A nanobody against a RelE/StbE family toxin

Our starting design is a nanobody that sits mainly against the helices of a RelE/StbE family addiction module toxin from Bacilli. The structures are models, and each verdict rests on how a predicted interface scores, not on a measured affinity.

The target is: MNEYRIEVSESAQNDLREIVRYIQTDLTSPGTAEHFLDGIEKMLEQLAFMPQKFQYVRDDYLASKEYRYTRYKSYLIFYTVDDNHHFVYIHRILNSSRQWEYLI

The starting nanobody is: DVQLVESGGGLVHPGGSLRLSCAASGRTDDVETMGWFRQAPGKDREFVAAILLLVGKAYYADSVQGRFTISRDNDKNSVYLQMNSLKPEDTAVYYCAATPDFFRAKPEDYYAYWGRGTQVTVSS

This is the structural model for those sequences.
Amino acid sequence: MNEYRIEVSESAQNDLREIVRYIQTDLTSPGTAEHFLDGIEKMLEQLAFMPQKFQYVRDDYLASKEYRYTRYKSYLIFYTVDDNHHFVYIHRILNSSRQWEYLI
Amino acid sequence: DVQLVESGGGLVHPGGSLRLSCAASGRTDDVETMGWFRQAPGKDREFVAAILLLVGKAYYADSVQGRFTISRDNDKNSVYLQMNSLKPEDTAVYYCAATPDFFRAKPEDYYAYWGRGTQVTVSS
Repeated sequence: MNEYRIEVSESAQNDLREIVRYIQTDLTSPGTAEHFLDGIEKMLEQLAFMPQKFQYVRDDYLASKEYRYTRYKSYLIFYTVDDNHHFVYIHRILNSSRQWEYLI
Repeated sequence: DVQLVESGGGLVHPGGSLRLSCAASGRTDDVETMGWFRQAPGKDREFVAAILLLVGKAYYADSVQGRFTISRDNDKNSVYLQMNSLKPEDTAVYYCAATPDFFRAKPEDYYAYWGRGTQVTVSS
């Protein structure tokens, strides 16, 4: 099985930027922002290798659009898989406490 | 669009040092990662080093780990590659590259923007 290419949407890039800025600036926790990015990178490596590993989202509409998710700490990574072109498209990375059904 | 301009290449003896620079201009507000790739004659282009601009996290190819250091100057939209203990096998054209992607800094396919390259030659 060939490795899938990871595509990170503009929205997900913005999500990451906001999370990293929050950790680095507001929490002033040395190394925590880098550790967070390491964890996200490892999750994306798993998706590149076995993208159908995780569940569809539990919302009926989003599941009908084949949205899947995985979790890293308090964050959910929402993605879809394009098997024809071997892409995994990362749509959003959001705190699990948010009403993410309306943000995707 | 983003434009990347490399400088600092040249001829150096084995064991010597060079510092490459890459200045980015244009739509730099959506560039999250900058890095360096190199291509020796007859070989595929390969990853050398990359840095995440917001946090300063660096990545290196195994072949340069400990000898090369990538750094950033966000005020100048620039990255630098300090190359120490140079070997003949480091001879290549070095390309600066940039991407809006925070992750997967090593595959060249994730990089959207490329410079023209600068020659580094390590020879007696």

Numbering runs straight along each chain, with no antibody scheme. In CDR3, F102 and F103 lie on a greasy patch formed by the target's L16, L37, I40 and L44, while Y110 rests on the target's R5. In CDR2, L54 and V55 cover the target's V20 and L37. Salt bridges surround them: binder E32 to target R17, K57 to E34 and D38, R104 to E3, and D109 to R5. Each mutant is built on, and compared with, the best design so far, which we call the template.

We begin with E to F at position 32 and F to Y at position 103. Predicted binding is essentially unchanged, so we keep the template. F32 gives up the salt bridge to the target's R17 but packs against R17 and L37. Y103 leaves the target's L16, L37 and I40 and hydrogen bonds to the E45 backbone, while the binder's F102 spreads onto I40 and L44. Gains and losses seem to cancel.

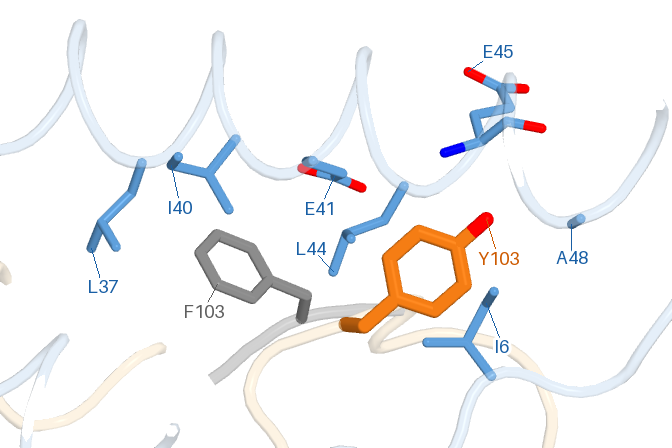
F to Y at position 103 near the target's I6, E41, L44 and E45, with the old side chain gray, the new one orange and target residues blue. Throughout, dashed lines are the polar contacts of just the one model drawn; only those that persist from model to model count as bonds in the text.

Now take L to G at position 54 and K to G at position 57. This mutant scores far below the template, and the model cannot place it reliably. The swaps remove packing on the target's V20 and the salt bridges to E34 and D38, and the glycines may also loosen CDR2.

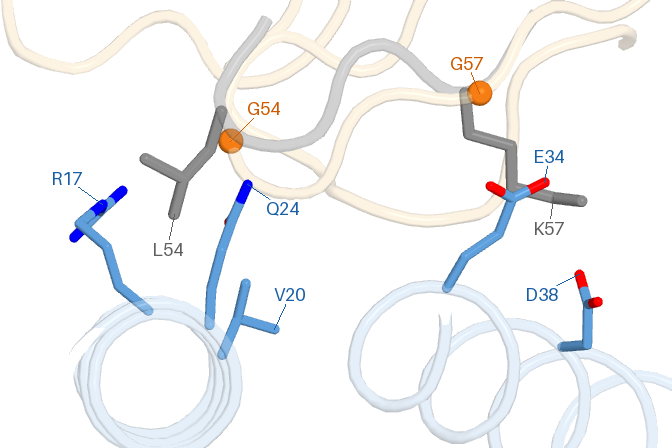
The glycine swaps at positions 54 and 57, laid onto the template's pose, near the target's V20, E34 and D38.

In CDR3, we try D to H at position 101 with F to D at position 102. Predicted binding is sharply reduced, with no dependable pose. D101 had hydrogen bonded to the target's Q13, and F102 had covered L16, R17 and L37. A carboxylate is probably costly against those leucines, though the histidine may share the blame.

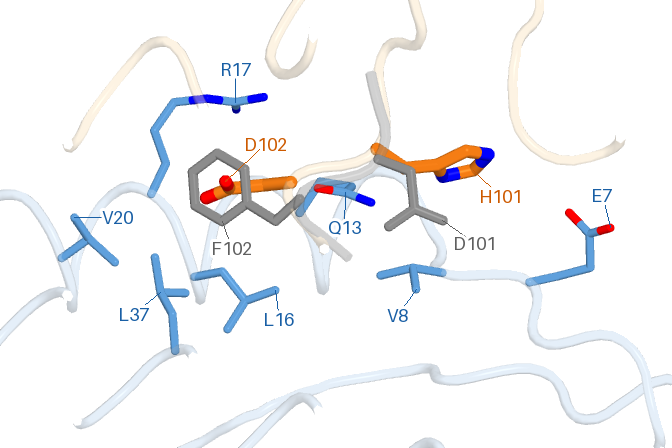
D to H at position 101 and F to D at position 102, laid onto the template's pose, near the target's Q13, L16 and L37.

Next come E to R at position 32 and D to N at position 109. We expect a weaker binder, and its placement is uncertain. Both acids had paired with target arginines, R17 and R5. Asparagine cannot make a salt bridge, and R32 would likely repel R17.

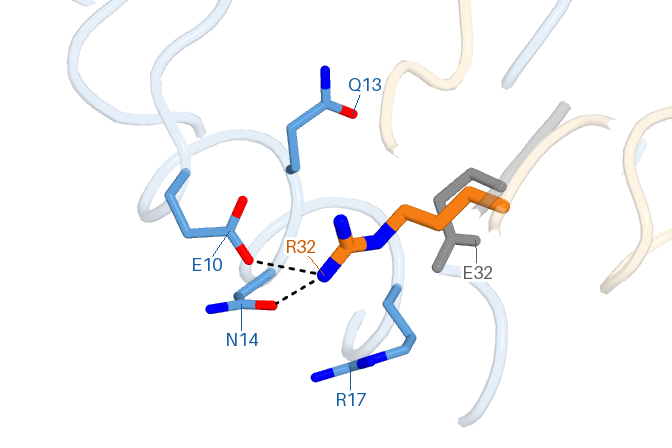
E to R at position 32 near the target's Q13 and R17.

Consider D to T at position 101 with R to F at position 104. This mutant scores above the template and replaces it, so both swaps carry forward. The contacts do not readily explain why. T101 only grazes the target's Q13, where aspartate made a hydrogen bond, and F104 brushes E41, where arginine reached E3. The binder's K57 also loses its salt bridge to E34. Perhaps uncharged side chains sit more easily beside the greasy patch.

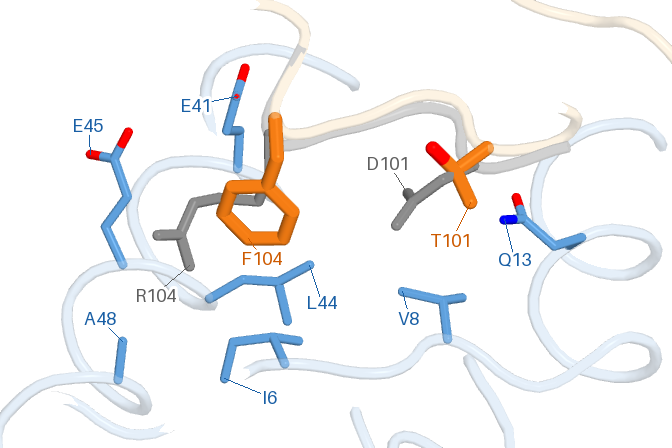
D to T at position 101 and R to F at position 104 near the target's Q13, E41 and L44.

On this template we make V to A at position 55 and F to H at position 103. Predicted binding is reduced. Here V55 packs on the target's V20, and F103 on V8 and L44. Alanine only skims the surface and the more polar histidine finds no lasting contact, so lost hydrophobic packing is a plausible cause.

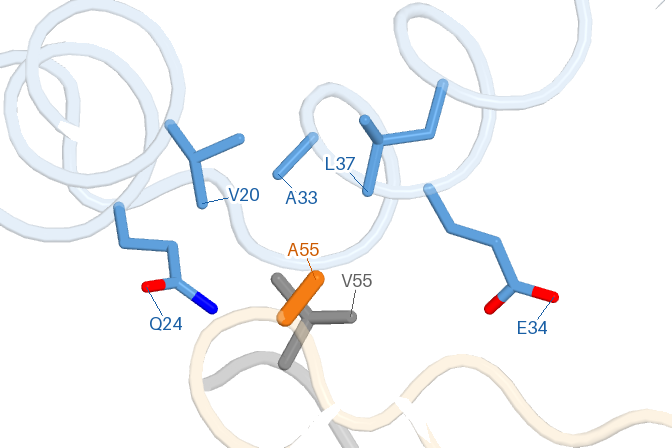
V to A at position 55 near the target's V20, Q24 and L37.

What about F to Y at position 102 with F to G at position 103? The mutant scores below the template. Tyrosine keeps the packing on the target's L16 and R17, adds V20 and makes a backbone hydrogen bond to Q13. But glycine leaves V8 and L44 without their partner, and the binder's Y110 slips off R5. The missing ring is the likelier problem.

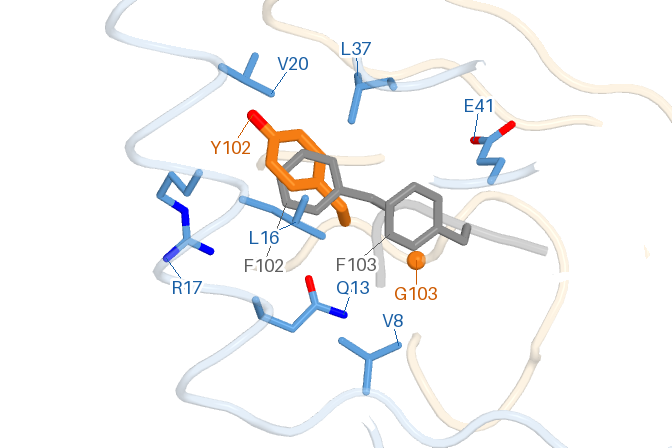
F to Y at position 102 and F to G at position 103 near the target's V8, L16 and R17.

We turn to L to P at position 52 and A to V at position 105. This is expected to be a weaker binder. L52 only brushed the target's L37, and neither new residue holds a contact. The binder's K57 stops packing on E34 and pairs with E41, hinting that proline reshapes CDR2.

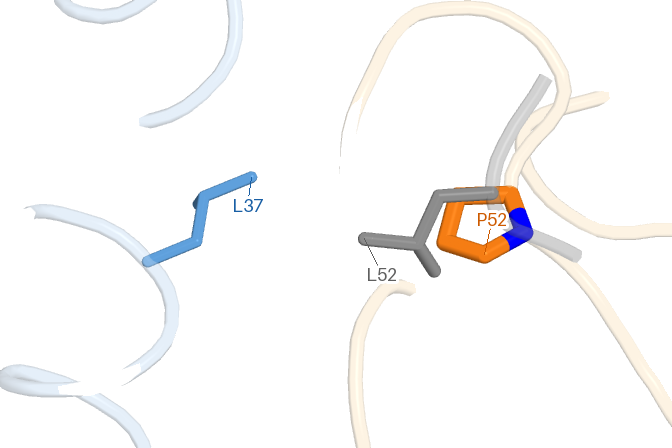
L to P at position 52 near the target's L37.

Another mutant pairs Y to V at position 59 with F to R at position 102. It scores far below the template and has no trustworthy pose. Y59 was only just in reach of the target's E41, whereas F102 packed on L16 and R17. Arginine would bring positive charge to a leucine and another arginine, so we suspect position 102.

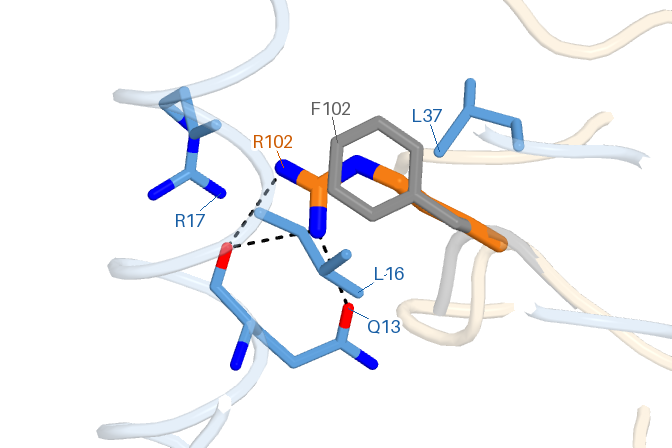
F to R at position 102 near the target's L16, R17 and L37.

With V to K at position 55 and F to W at position 104, predicted binding is greatly reduced. The model finds no convincing placement, so we can only infer why. Lysine puts a long, charged chain where valine met the target's V20, and tryptophan adds bulk near E41.

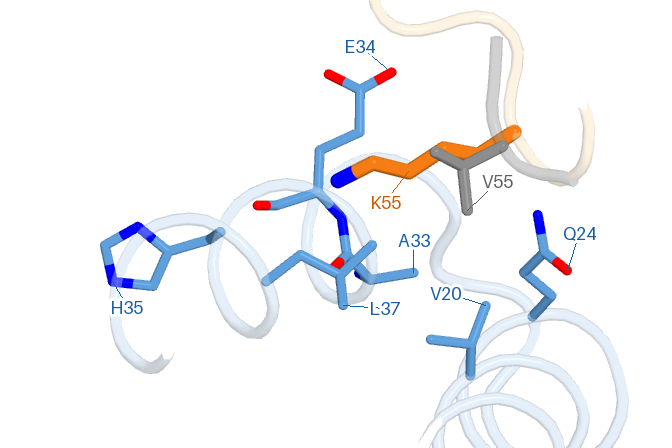
V to K at position 55, laid onto the template's pose, near the target's V20, A33 and L37.

Then we have L to F at position 54 and Y to E at position 59. We expect a weaker binder. Phenylalanine packs on the target's V20 and Q24, which leucine only grazed. However, E59 puts negative charge close to the target's D38 and E41, and that repulsion may outweigh the added packing.

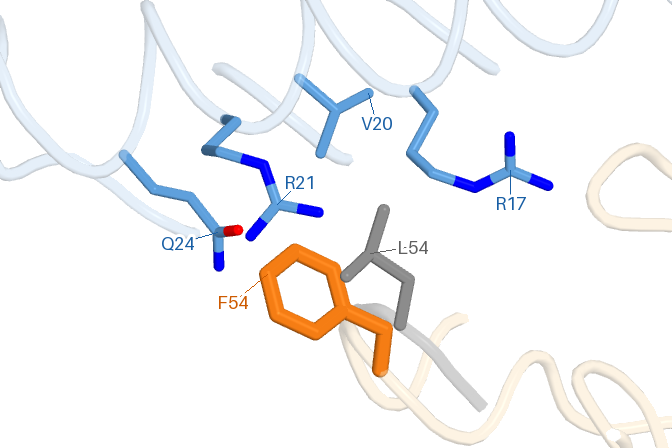
L to F at position 54 near the target's V20 and Q24.

Back in CDR3, we make T to I at position 101 and F to P at position 102. The result scores below the template. Isoleucine drifts from the target's Q13 to a faint contact with I6. Proline keeps L16 but trades R17 for V8. The loop appears to shift, and we cannot say which swap costs more.

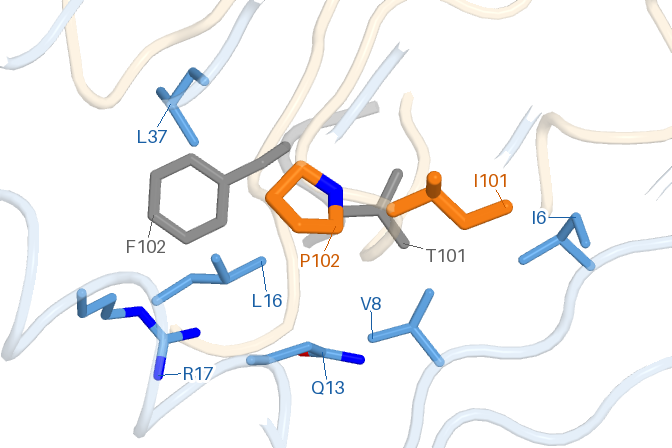
T to I at position 101 and F to P at position 102 near the target's I6, V8 and L16.

Now for F to S at position 103 and Y to W at position 110. Predicted binding is reduced. Small, polar serine loses the packing on the target's V8 and L44. Tryptophan gives up tyrosine's packing on R5 and its hydrogen bond to the I6 backbone, and only skims I6 and V8. Either loss could matter.

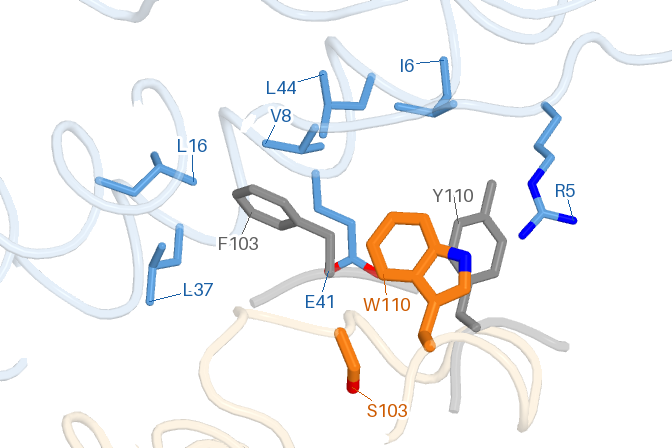
F to S at position 103 and Y to W at position 110 near the target's R5, I6, V8 and L44.

Take V to I at position 55 with F to V at position 104. This scores about level with the template, which stays. Isoleucine keeps the target's V20 and adds Q24, V104 packs on V8, and K57 regains its salt bridge to E34. Against that, the binder's D109 and Y110 lose their hold on the strand bearing R5 and I6. It looks like an even trade.

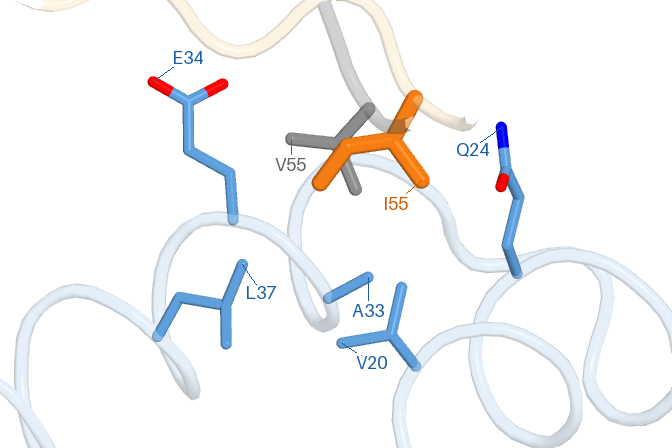
V to I at position 55 near the target's V20 and Q24.

We follow with V to Y at position 55 and F to Y at position 103. This is expected to be a much weaker binder, and no reliable pose emerges. Valine had packed on the target's V20, and phenylalanine on V8 and L44. Y103 was tolerated earlier, in a different background, so crowding at position 55 is the more likely explanation.

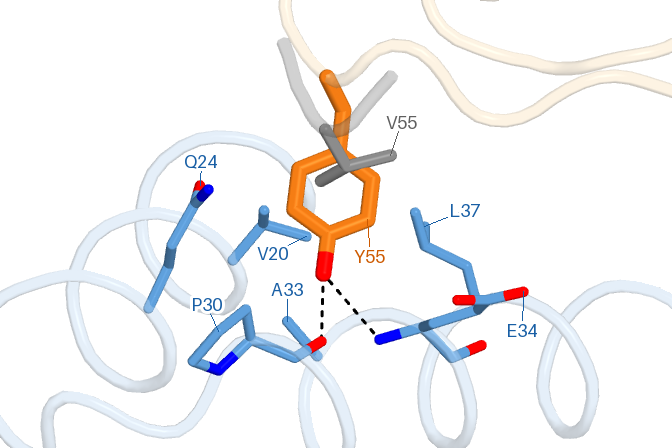
V to Y at position 55, laid onto the template's pose, near the target's V20, A33 and L37.

Further along CDR3 are A to V at position 105 and P to R at position 107. Predicted binding is greatly improved, and this becomes the template. Neither old residue held the target, nor does V105, but R107 forms a salt bridge with the target's E3. The binder's F104 now packs on E45, and the P100 backbone hydrogen bonds to Q13. The salt bridge is an attractive explanation, though the pair may also reshape the loop.

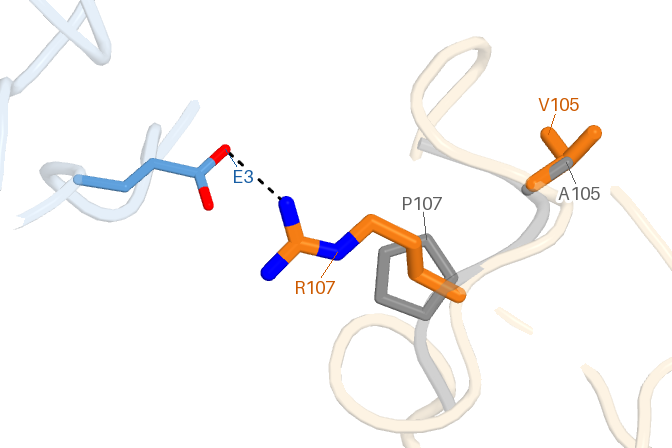
A to V at position 105 and P to R at position 107, with the target's E3.

To this we add E to Q at position 32 and F to P at position 102. The mutant scores above the template and takes its place. E32 had only grazed the target's R17, whereas glutamine hydrogen bonds to the Q13 backbone. Proline lets go of Q13 and R17 but keeps L16 and L37. Meanwhile the binder's D29 backbone picks up R17, and P100 trades its hydrogen bond to Q13 for packing. P102 also appeared in a mutant that scored lower, so its value probably depends on its surroundings.

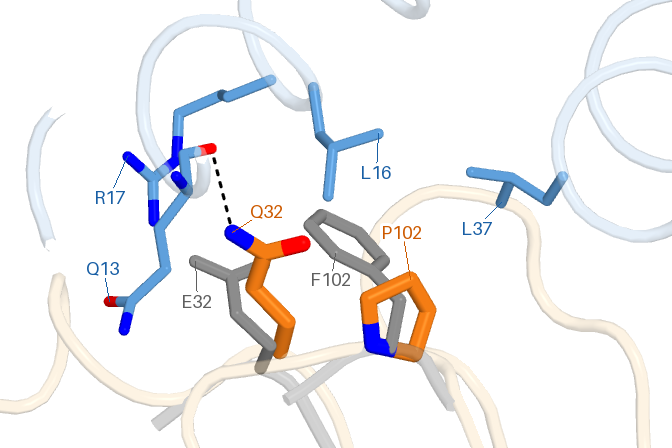
E to Q at position 32 and F to P at position 102 near the target's Q13, L16 and L37.

Now try L to E at position 54 and Y to D at position 110. Predicted binding is reduced, so the template stays. Glutamate leaves the target's R17 but keeps V20 and gains a salt bridge to R21. Aspartate loses all of tyrosine's contacts with R5 and I6, and neighboring D109 loses its backbone hydrogen bond to R5. The loss along this strand probably dominates.

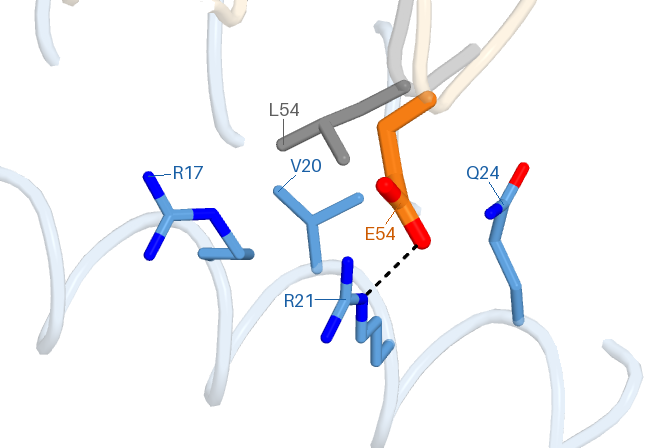
L to E at position 54 near the target's R17, V20, R21 and Q24.

The best design overall therefore carries Q32, T101, P102, F104, V105 and R107. It scores far above the start, and its interface is modelled with confidence.

Its sequence is: DVQLVESGGGLVHPGGSLRLSCAASGRTDDVQTMGWFRQAPGKDREFVAAILLLVGKAYYADSVQGRFTISRDNDKNSVYLQMNSLKPEDTAVYYCAATPTPFFVKREDYYAYWGRGTQVTVSS

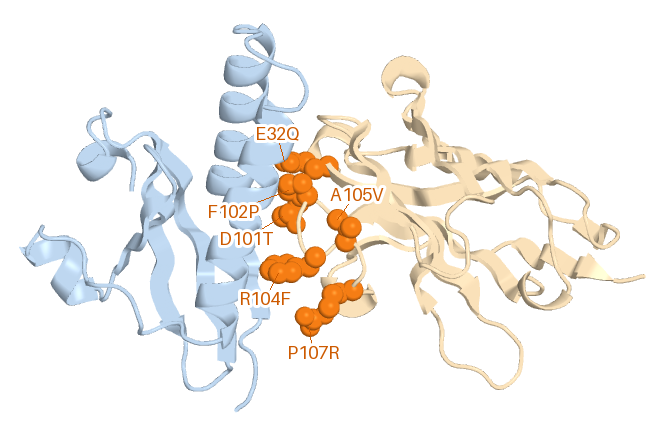
The final complex, with the target pale blue, the binder pale orange and the side chains that differ from the start as orange spheres.

So what does this target want? Since the swaps came in pairs, single assignments are inferences. The predictions favor a hydrophobic center, with an aromatic ring at binder position 103 over the target's L16, I40 and L44, proline or phenylalanine at 102, and uncharged residues at 101 and 104. In CDR2, they favor leucine at 54 on the target's V20 and a compact, branched side chain at 55.

Around that center, they favor complementary partners: binder K57 for the target's D38, R107 for E3, D109 for R5, Q32 for the Q13 backbone, and Y110 along R5 and I6. They argue against charge at 102, a small or strongly polar residue at 103, lysine or tyrosine at 55, glycine or proline swaps in CDR2, and replacing Y110. They also disfavor like charges, whether an acid at 59 facing the target's D38 and E41 or an arginine at 32 facing its R17.